Designing a minibinder against a DUF5655 domain-containing protein

The site on this target, a DUF5655 domain-containing protein from Bacillota, poses a problem of mixed chemistry. Tryptophans and a valine on its strands lie near a loop of prolines and tyrosine, with arginines and acidic residues around them. A binder has to cover the greasy parts while accommodating polar groups that would otherwise be content in water.

The target sequence is: MTNGDLRVKLYSFFSNHEEQISLFLAVEKMINSIGPASIEIRKSQISFGTKTKFAWVWLPQPSSKKRPENSIVLTFGVGRFIENKRIVDSVEPYPGRWTHHVIIQNEADLNKEVFTWLCEAYTFSLIRGRNRKSAFQIPFRAS

The starting design, a helical minibinder of 76 residues, is: MVDLSKYTKEQQEFIEAWLAFSKLSKEFRANPEKFSKKEKKEYKKKAKEFDKLYDEFIESDDFSFQELFEIFKDFQ

Here is the predicted structure of the unmutated complex.
Amino acid sequence: MTNGDLRVKLYSFFSNHEEQISLFLAVEKMINSIGPASIEIRKSQISFGTKTKFAWVWLPQPSSKKRPENSIVLTFGVGRFIENKRIVDSVEPYPGRWTHHVIIQNEADLNKEVFTWLCEAYTFSLIRGRNRKSAFQIPFRAS
Amino acid sequence: MVDLSKYTKEQQEFIEAWLAFSKLSKEFRANPEKFSKKEKKEYKKKAKEFDKLYDEFIESDDFSFQELFEIFKDFQ
Repeated sequence: MTNGDLRVKLYSFFSNHEEQISLFLAVEKMINSIGPASIEIRKSQISFGTKTKFAWVWLPQPSSKKRPENSIVLTFGVGRFIENKRIVDSVEPYPGRWTHHVIIQNEADLNKEVFTWLCEAYTFSLIRGRNRKSAFQIPFRAS
Repeated sequence: MVDLSKYTKEQQEFIEAWLAFSKLSKEFRANPEKFSKKEKKEYKKKAKEFDKLYDEFIESDDFSFQELFEIFKDFQ
């Protein structure tokens, strides 16, 4: 990834909050140890992908007790429900696709469990990418 | 039952597509024996199509991630 443009967008996304940026960089380092992944920085989210997206970083609402100050939310997509004390929320938007949320408040929170889940999400994204080749596509946003 | 009046037209279109697919998914999961081999194949095709639409909508940044999950929880 181009370092200069990405760094400017990254600092802008976090409003120069160094603690959150440091946590994001730790997530990126962990994901990079799994394999190649694209990074896209949007207004409200940063995504990691292969052929499809598998992980997202976004910011907690300031007033939320479940999402401590100076933390980030790490979301990852797998094909199964995971019940674990580290997962603060889970959604199955449709059968066979789960997203799970983990709060990252310090680097120690990026432990072996989280690494294993990111590996599973990475693999799931590759499977989903292969399955899309024959699907017809109608753009949802046609504006 | 679901009040969509607080969403933009583009947001409403996505939510309606999601509700339609979610209804089909719930029917399939509840009674898979009622689906023929052809209907199961068509369901899988629609699931792949919605999987891609869901990703594209997330990437559009039309909803924040917080808003998306609040909407999905309301429809669970």

Every structure and change in binding described here comes from computation, and none has been measured. Substitutions are always in the binder, and each variant is compared with the baseline, the best design up to that point.

Suppose we introduce E56I/F65P. What happens to binding?

Result: Predicted binding falls sharply. Binder E56, in helix 2, has no lasting contact with the target, while F65, in helix 3, rests on the target's W56 and W58. The variant cannot be placed with confidence, so there are no new contacts to read. Losing an aromatic ring beside the tryptophans is a plausible cause, but the two substitutions are not separated here.

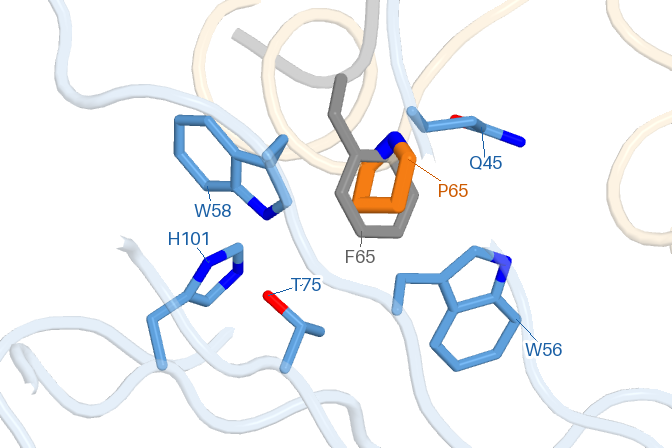
F65P near target W56 and W58, with the old side chain in gray, the new one in orange and target residues in blue. The close-ups each come from a single predicted structure, whose polar contacts are dashed; some don't hold up in repeat predictions, and the text doesn't count them.

If you tried F50R/S60Q, what would you anticipate?

Result: A predicted decline. Both positions are in helix 2. R50 lies against target Y94, as the phenylalanine does, and Q60 adds a hydrogen bond to target R42. However, the binder shifts, and its F21 and S25 leave the target's Y94 and P95. A charged side chain may be a poor replacement for a ring beside this loop.

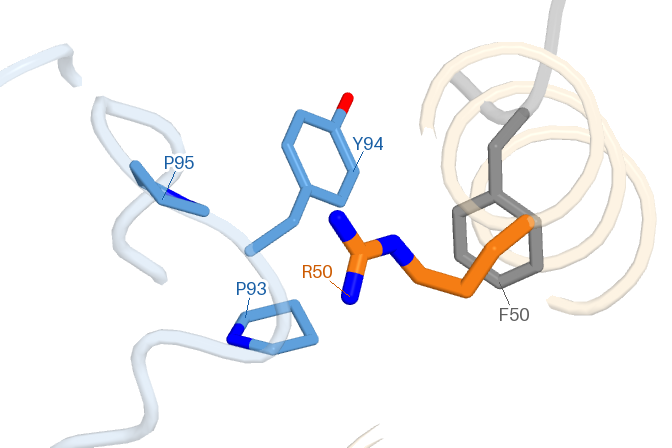
F50R beside target P93, Y94 and P95.

Would you expect F69T to destabilise the complex?

Result: No, the complex is predicted to be more stable, and this variant becomes the baseline. F69, in helix 3, lies on target W58, V91 and H101. Threonine keeps V91, gives up W58, touches D89 and hydrogen-bonds to H101. A small side chain with both a methyl and a hydroxyl seems well matched to this partly polar patch.

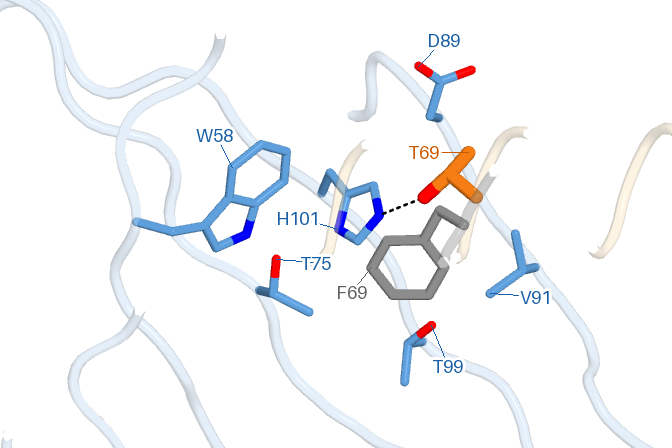
F69T among target W58, D89, V91 and H101.

Can you tell whether I58M improves or worsens binding?

Result: It worsens predicted binding. Binder I58, in helix 2, sits against target W56, and its backbone hydrogen-bonds to target Q45. Methionine only grazes them. The binder moves, its D51 loses a salt bridge to target R132, and its D61 loses hydrogen bonds to target S44. In this setting the longer, unbranched chain appears to seat the helix less well.

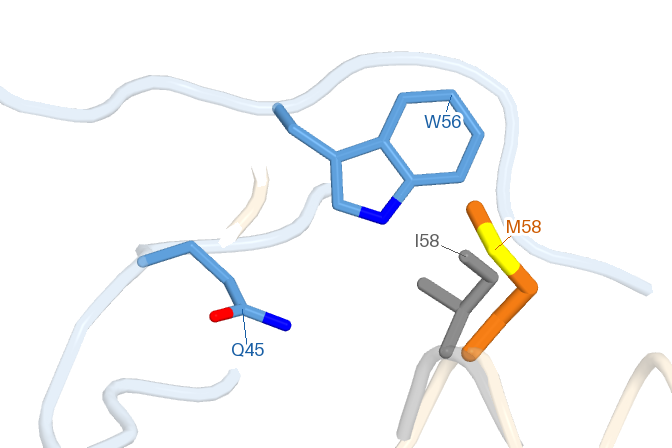
I58M next to target Q45 and W56.

Does F21A/S22Y tend to improve or spoil binding?

Result: It tends to spoil it, by prediction. In helix 1, alanine gives up the contact of F21 with target Y94. Y22 reaches much further than serine, covering target P93 and P95 and hydrogen-bonding to the backbone of E92. Yet the binder shifts and its D61 loosens from target S44, so the new ring apparently does not make up for what is lost.

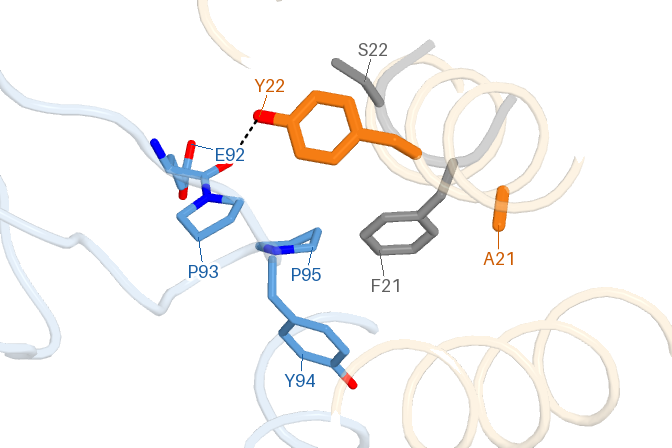
F21A/S22Y along target E92, P93, Y94 and P95.

Consider F65P on its own. Does it favour or disfavour binding?

Result: It strongly disfavours predicted binding. Proline still touches target Q45, W56 and W58, and adds T75, but the binder repositions and its D51 loses salt bridges to target R128 and R132. Proline's short, rigid ring probably cannot occupy the space as phenylalanine does without pulling the binder out of place. This substitution could be enough to explain the earlier E56I/F65P result.

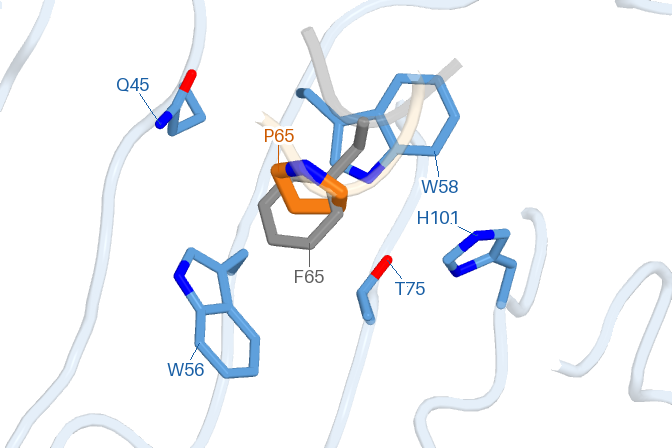
F65P facing target Q45, W56, W58 and T75.

What happens to binding if we introduce S64T/T69F?

Result: Predicted binding decreases. T64, in the loop before helix 3, makes fuller contact with target S44 than serine does, while binder D61 loses part of its hold on that residue. F69 spreads over target D89, S90, V91 and H101 but cannot hydrogen-bond to the histidine. This agrees with the earlier preference for threonine at 69, although S64T may contribute.

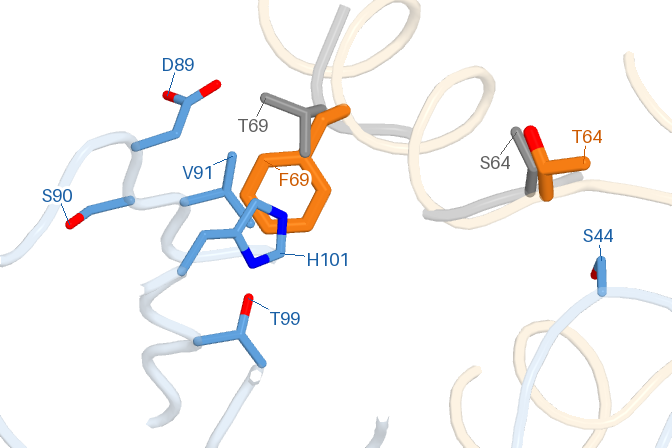
S64T/T69F with target S44, D89, V91 and H101.

What outcome would you anticipate from D51E/K73Q?

Result: A decline in modelled binding. Binder D51, in helix 2, forms salt bridges with target R97, R128 and R132 and hydrogen-bonds to Y94. Glutamate keeps the charge, yet in the shifted complex it merely rests on Y94. In helix 3, Q73 gives up the lysine's salt bridge to target D89. Either loss could be responsible.

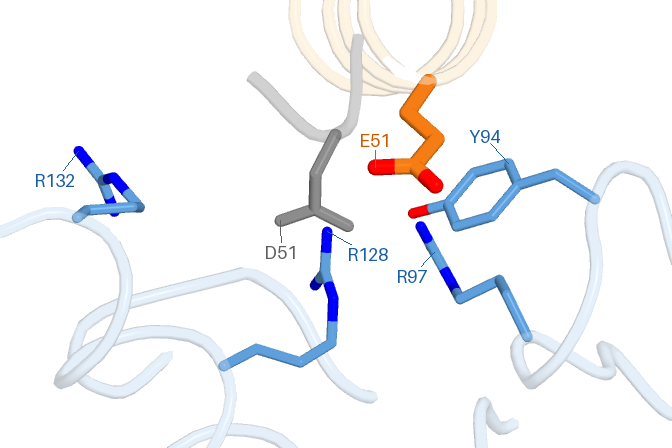
D51E near target Y94, R97, R128 and R132.

Is T69L/F72Y likely to destabilise the complex?

Result: No, predicted stability stays about the same, and the baseline is kept. L69 loses the hydrogen bond to target H101 but lies against it, W58 and D89. Y72, also in helix 3, keeps the phenylalanine's contact with target V91 and trades P93 for E92, hydrogen-bonding to its backbone. The gains and losses may cancel.

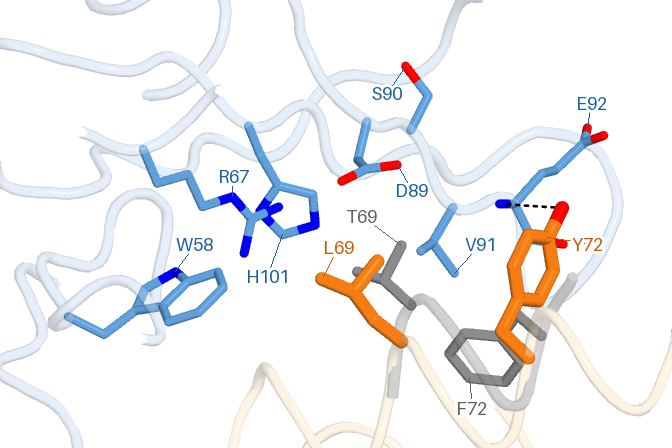
T69L/F72Y with target W58, D89, V91, E92 and H101.

Does I58V/F65Y improve or worsen binding?

Result: It worsens it in the model. V58 keeps the backbone hydrogen bond to target Q45 but no longer reaches W56. Y65 stays on both target tryptophans and extends to T75 and H101, with no hydrogen bond to them. A shortened side chain and a poorly satisfied hydroxyl are both plausible costs.

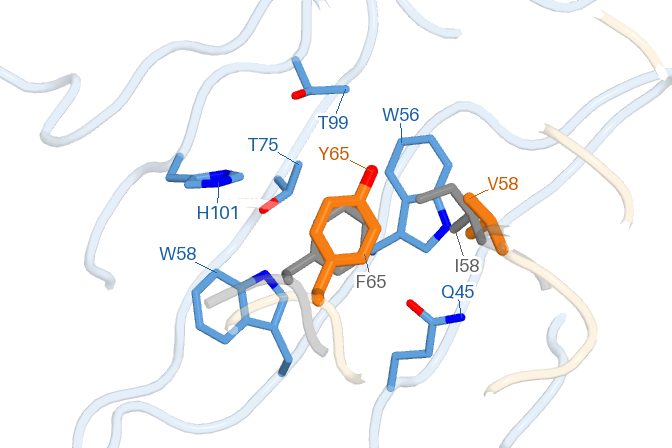
I58V/F65Y with target Q45, W56, W58, T75 and H101.

Would you say that D51A/Q66E tends to improve or spoil binding?

Result: It tends to improve predicted binding, and it becomes the baseline. A51 gives up the aspartate's arginine salt bridges and simply lies against target Y94. E66, in helix 3, stays on target W58 and Q61, as glutamine does. The binder resettles, bringing its F21 onto target P95, its F50 onto P93 and its R29 into a salt bridge with E92. Salt bridges cost desolvation, and a better fit around the loop may outweigh those lost, but neither substitution can be credited alone.

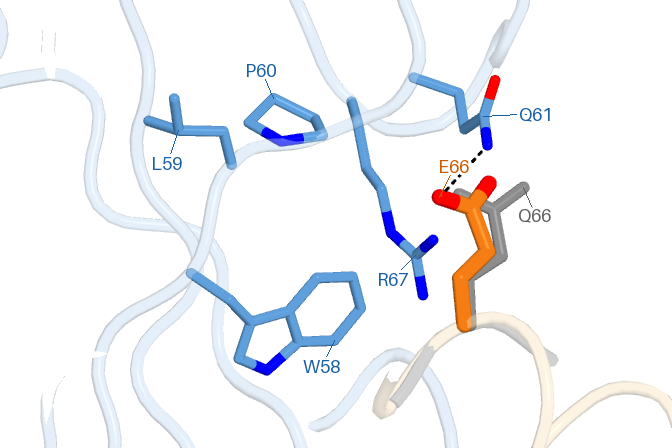
Q66E near target W58, P60 and Q61.

Consider A47H/I58M. Does it favour or disfavour binding?

Result: It favours predicted binding, and both substitutions join the baseline. Binder A47, in helix 2, touches target F136, whereas histidine lies against Y94 and P95 and hydrogen-bonds to the P95 backbone. M58 keeps the backbone bond to target Q45 and reaches W56, which isoleucine no longer does in the resettled complex. Since I58M is unfavourable on an earlier baseline, either the histidine carries the gain or the new seating suits methionine better.

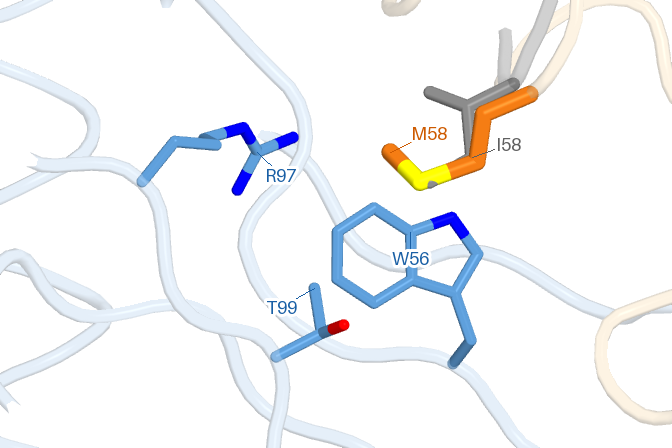
I58M near target W56, R97 and T99.

Suppose we introduce E59N/F65P. What happens to binding?

Result: Predicted binding drops steeply. Binder E59, in helix 2, has a salt bridge with target R132, which asparagine loses while gaining a hydrogen bond to W56. P65 touches target S44 and W58 but leaves Q45, W56 and T75, and the binder shifts. Given its effect alone, proline is the likelier cause.

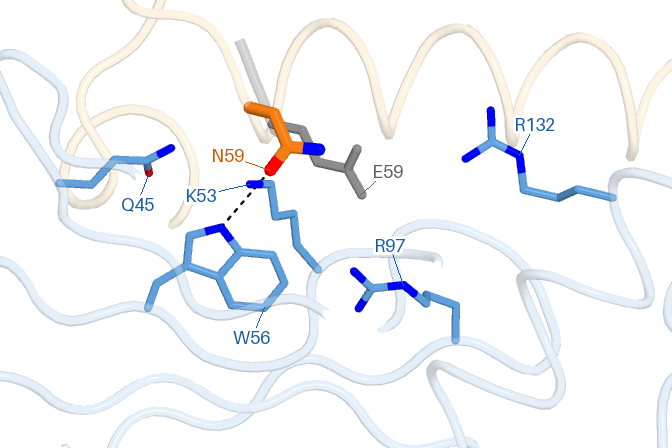
E59N with target K53, W56 and R132.

If you tried E59N/F72I, what would you expect?

Result: A predicted decline. N59 stays against target K53 but loses the R132 salt bridge and a backbone hydrogen bond to R42. I72 keeps target V91 and exchanges E92 for P93, while binder F21 leaves target P95 and binder T69 leaves D89. A branched aliphatic chain may fill this spot less well than a flat ring, though this pair alone cannot establish that.

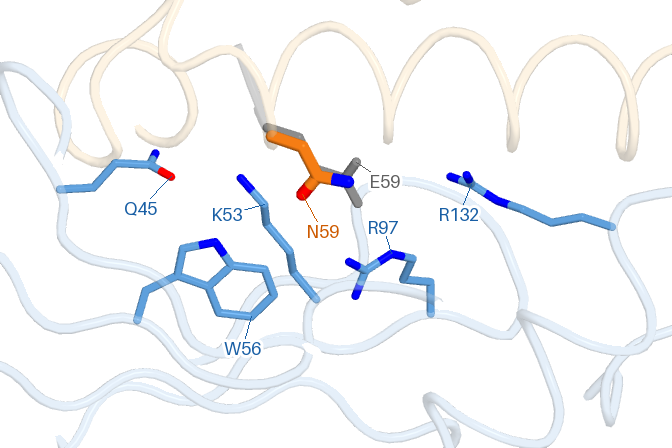
E59N near target Q45, K53 and R132.

Would you expect D55F/F72I to destabilise the complex?

Result: Yes, it is predicted to be severely destabilised. Binder D55, in helix 2, hydrogen-bonds to target Y94 and forms salt bridges with R97 and R128, none of which a phenylalanine side chain can do. No reliable placement emerges for the variant. The fall exceeds that of the other variant containing F72I, which suggests that a bulky, uncharged ring among the arginines adds to the damage.

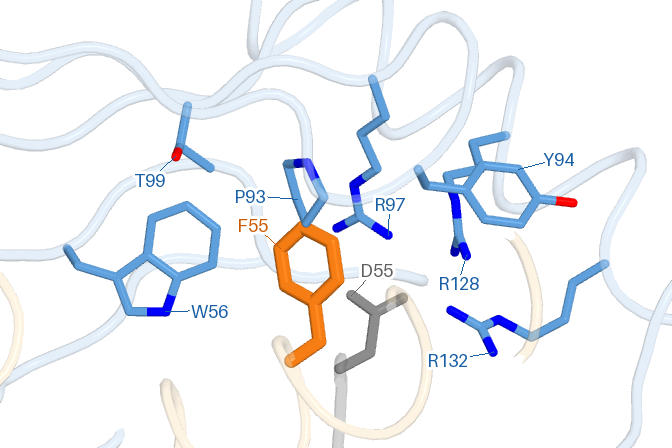
D55F with target Y94, R97, R128 and R132.

Can you tell whether K44F improves or worsens binding?

Result: Neither; the prediction looks neutral, and the baseline stands. At binder position 44, in helix 2, neither lysine nor phenylalanine makes lasting contact with the target. A hydrophobic ring has little to offer with no partner in reach.

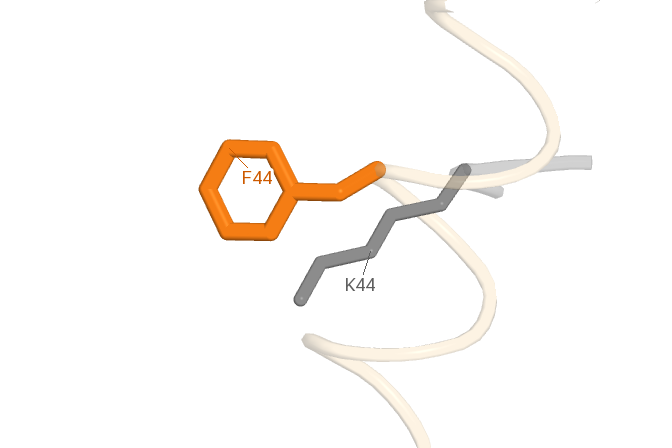
K44F, with no target residue close enough to be drawn.

Does K41A/E59N tend to improve or spoil binding?

Result: It seems to do neither in the model, so the baseline is unchanged. Binder position 41, in helix 2, stays clear of the target with either residue. N59 loses the salt bridge to target R132 but keeps its backbone hydrogen bonds to R42 and K53. That bridge therefore looks dispensable, which points to F65P and F72I as the main costs in the earlier pairs with E59N.

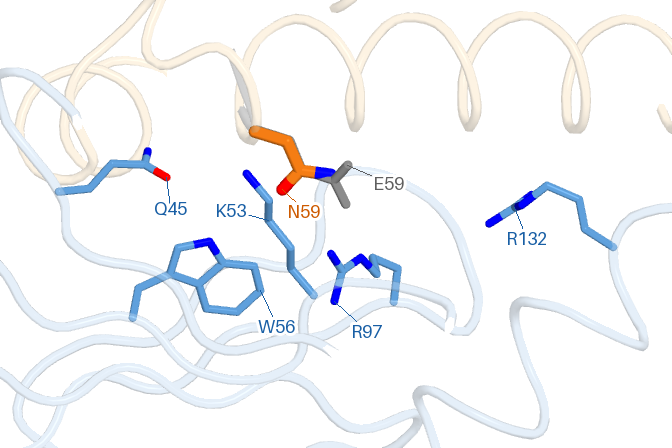
E59N beside target K53, R97 and R132.

The best design overall carries A47H/D51A/I58M/Q66E/F69T. It is predicted to bind far better than the starting design, with a confidently modelled interface.

Its sequence is: MVDLSKYTKEQQEFIEAWLAFSKLSKEFRANPEKFSKKEKKEYKKKHKEFAKLYDEFMESDDFSFEELTEIFKDFQ

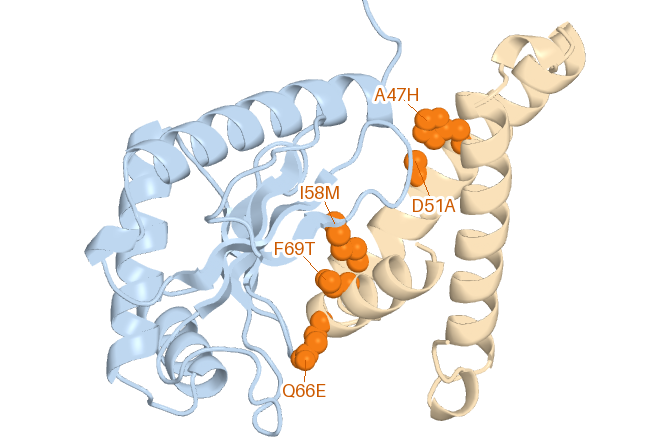
The whole final complex, with the target in pale blue, the binder in pale orange and the side chains that differ from the start as orange spheres.

What does this target want from a binder? The predictions favour phenylalanine at binder position 65, against target W56 and W58, with a hydrophobic side chain at 58 whose best shape seems to depend on how the binder sits. They favour rings around the target's P93, Y94 and P95, supplied by binder W18, F21, H47, F50 and Y54, and an aromatic residue at 72 over target V91. At 69, threonine bonded to target H101 is preferred to phenylalanine, the only gain traced to a single substitution.

Among the polar positions, the predictions support keeping binder D55 against target R97 and R128. The best design also retains binder D61 at target S44, R29 at target E92 and K73 at target D89, though none is tested alone. Acidity is not needed everywhere: alanine serves at 51 alongside E66, and asparagine is tolerated at 59. Positions 41 and 44 appear to matter little. The clearest thing to avoid is proline at 65, and the predictions also caution against a bulky hydrophobe at 55 and against removing the rings at 21, 50 or 72, although those warnings come from paired substitutions.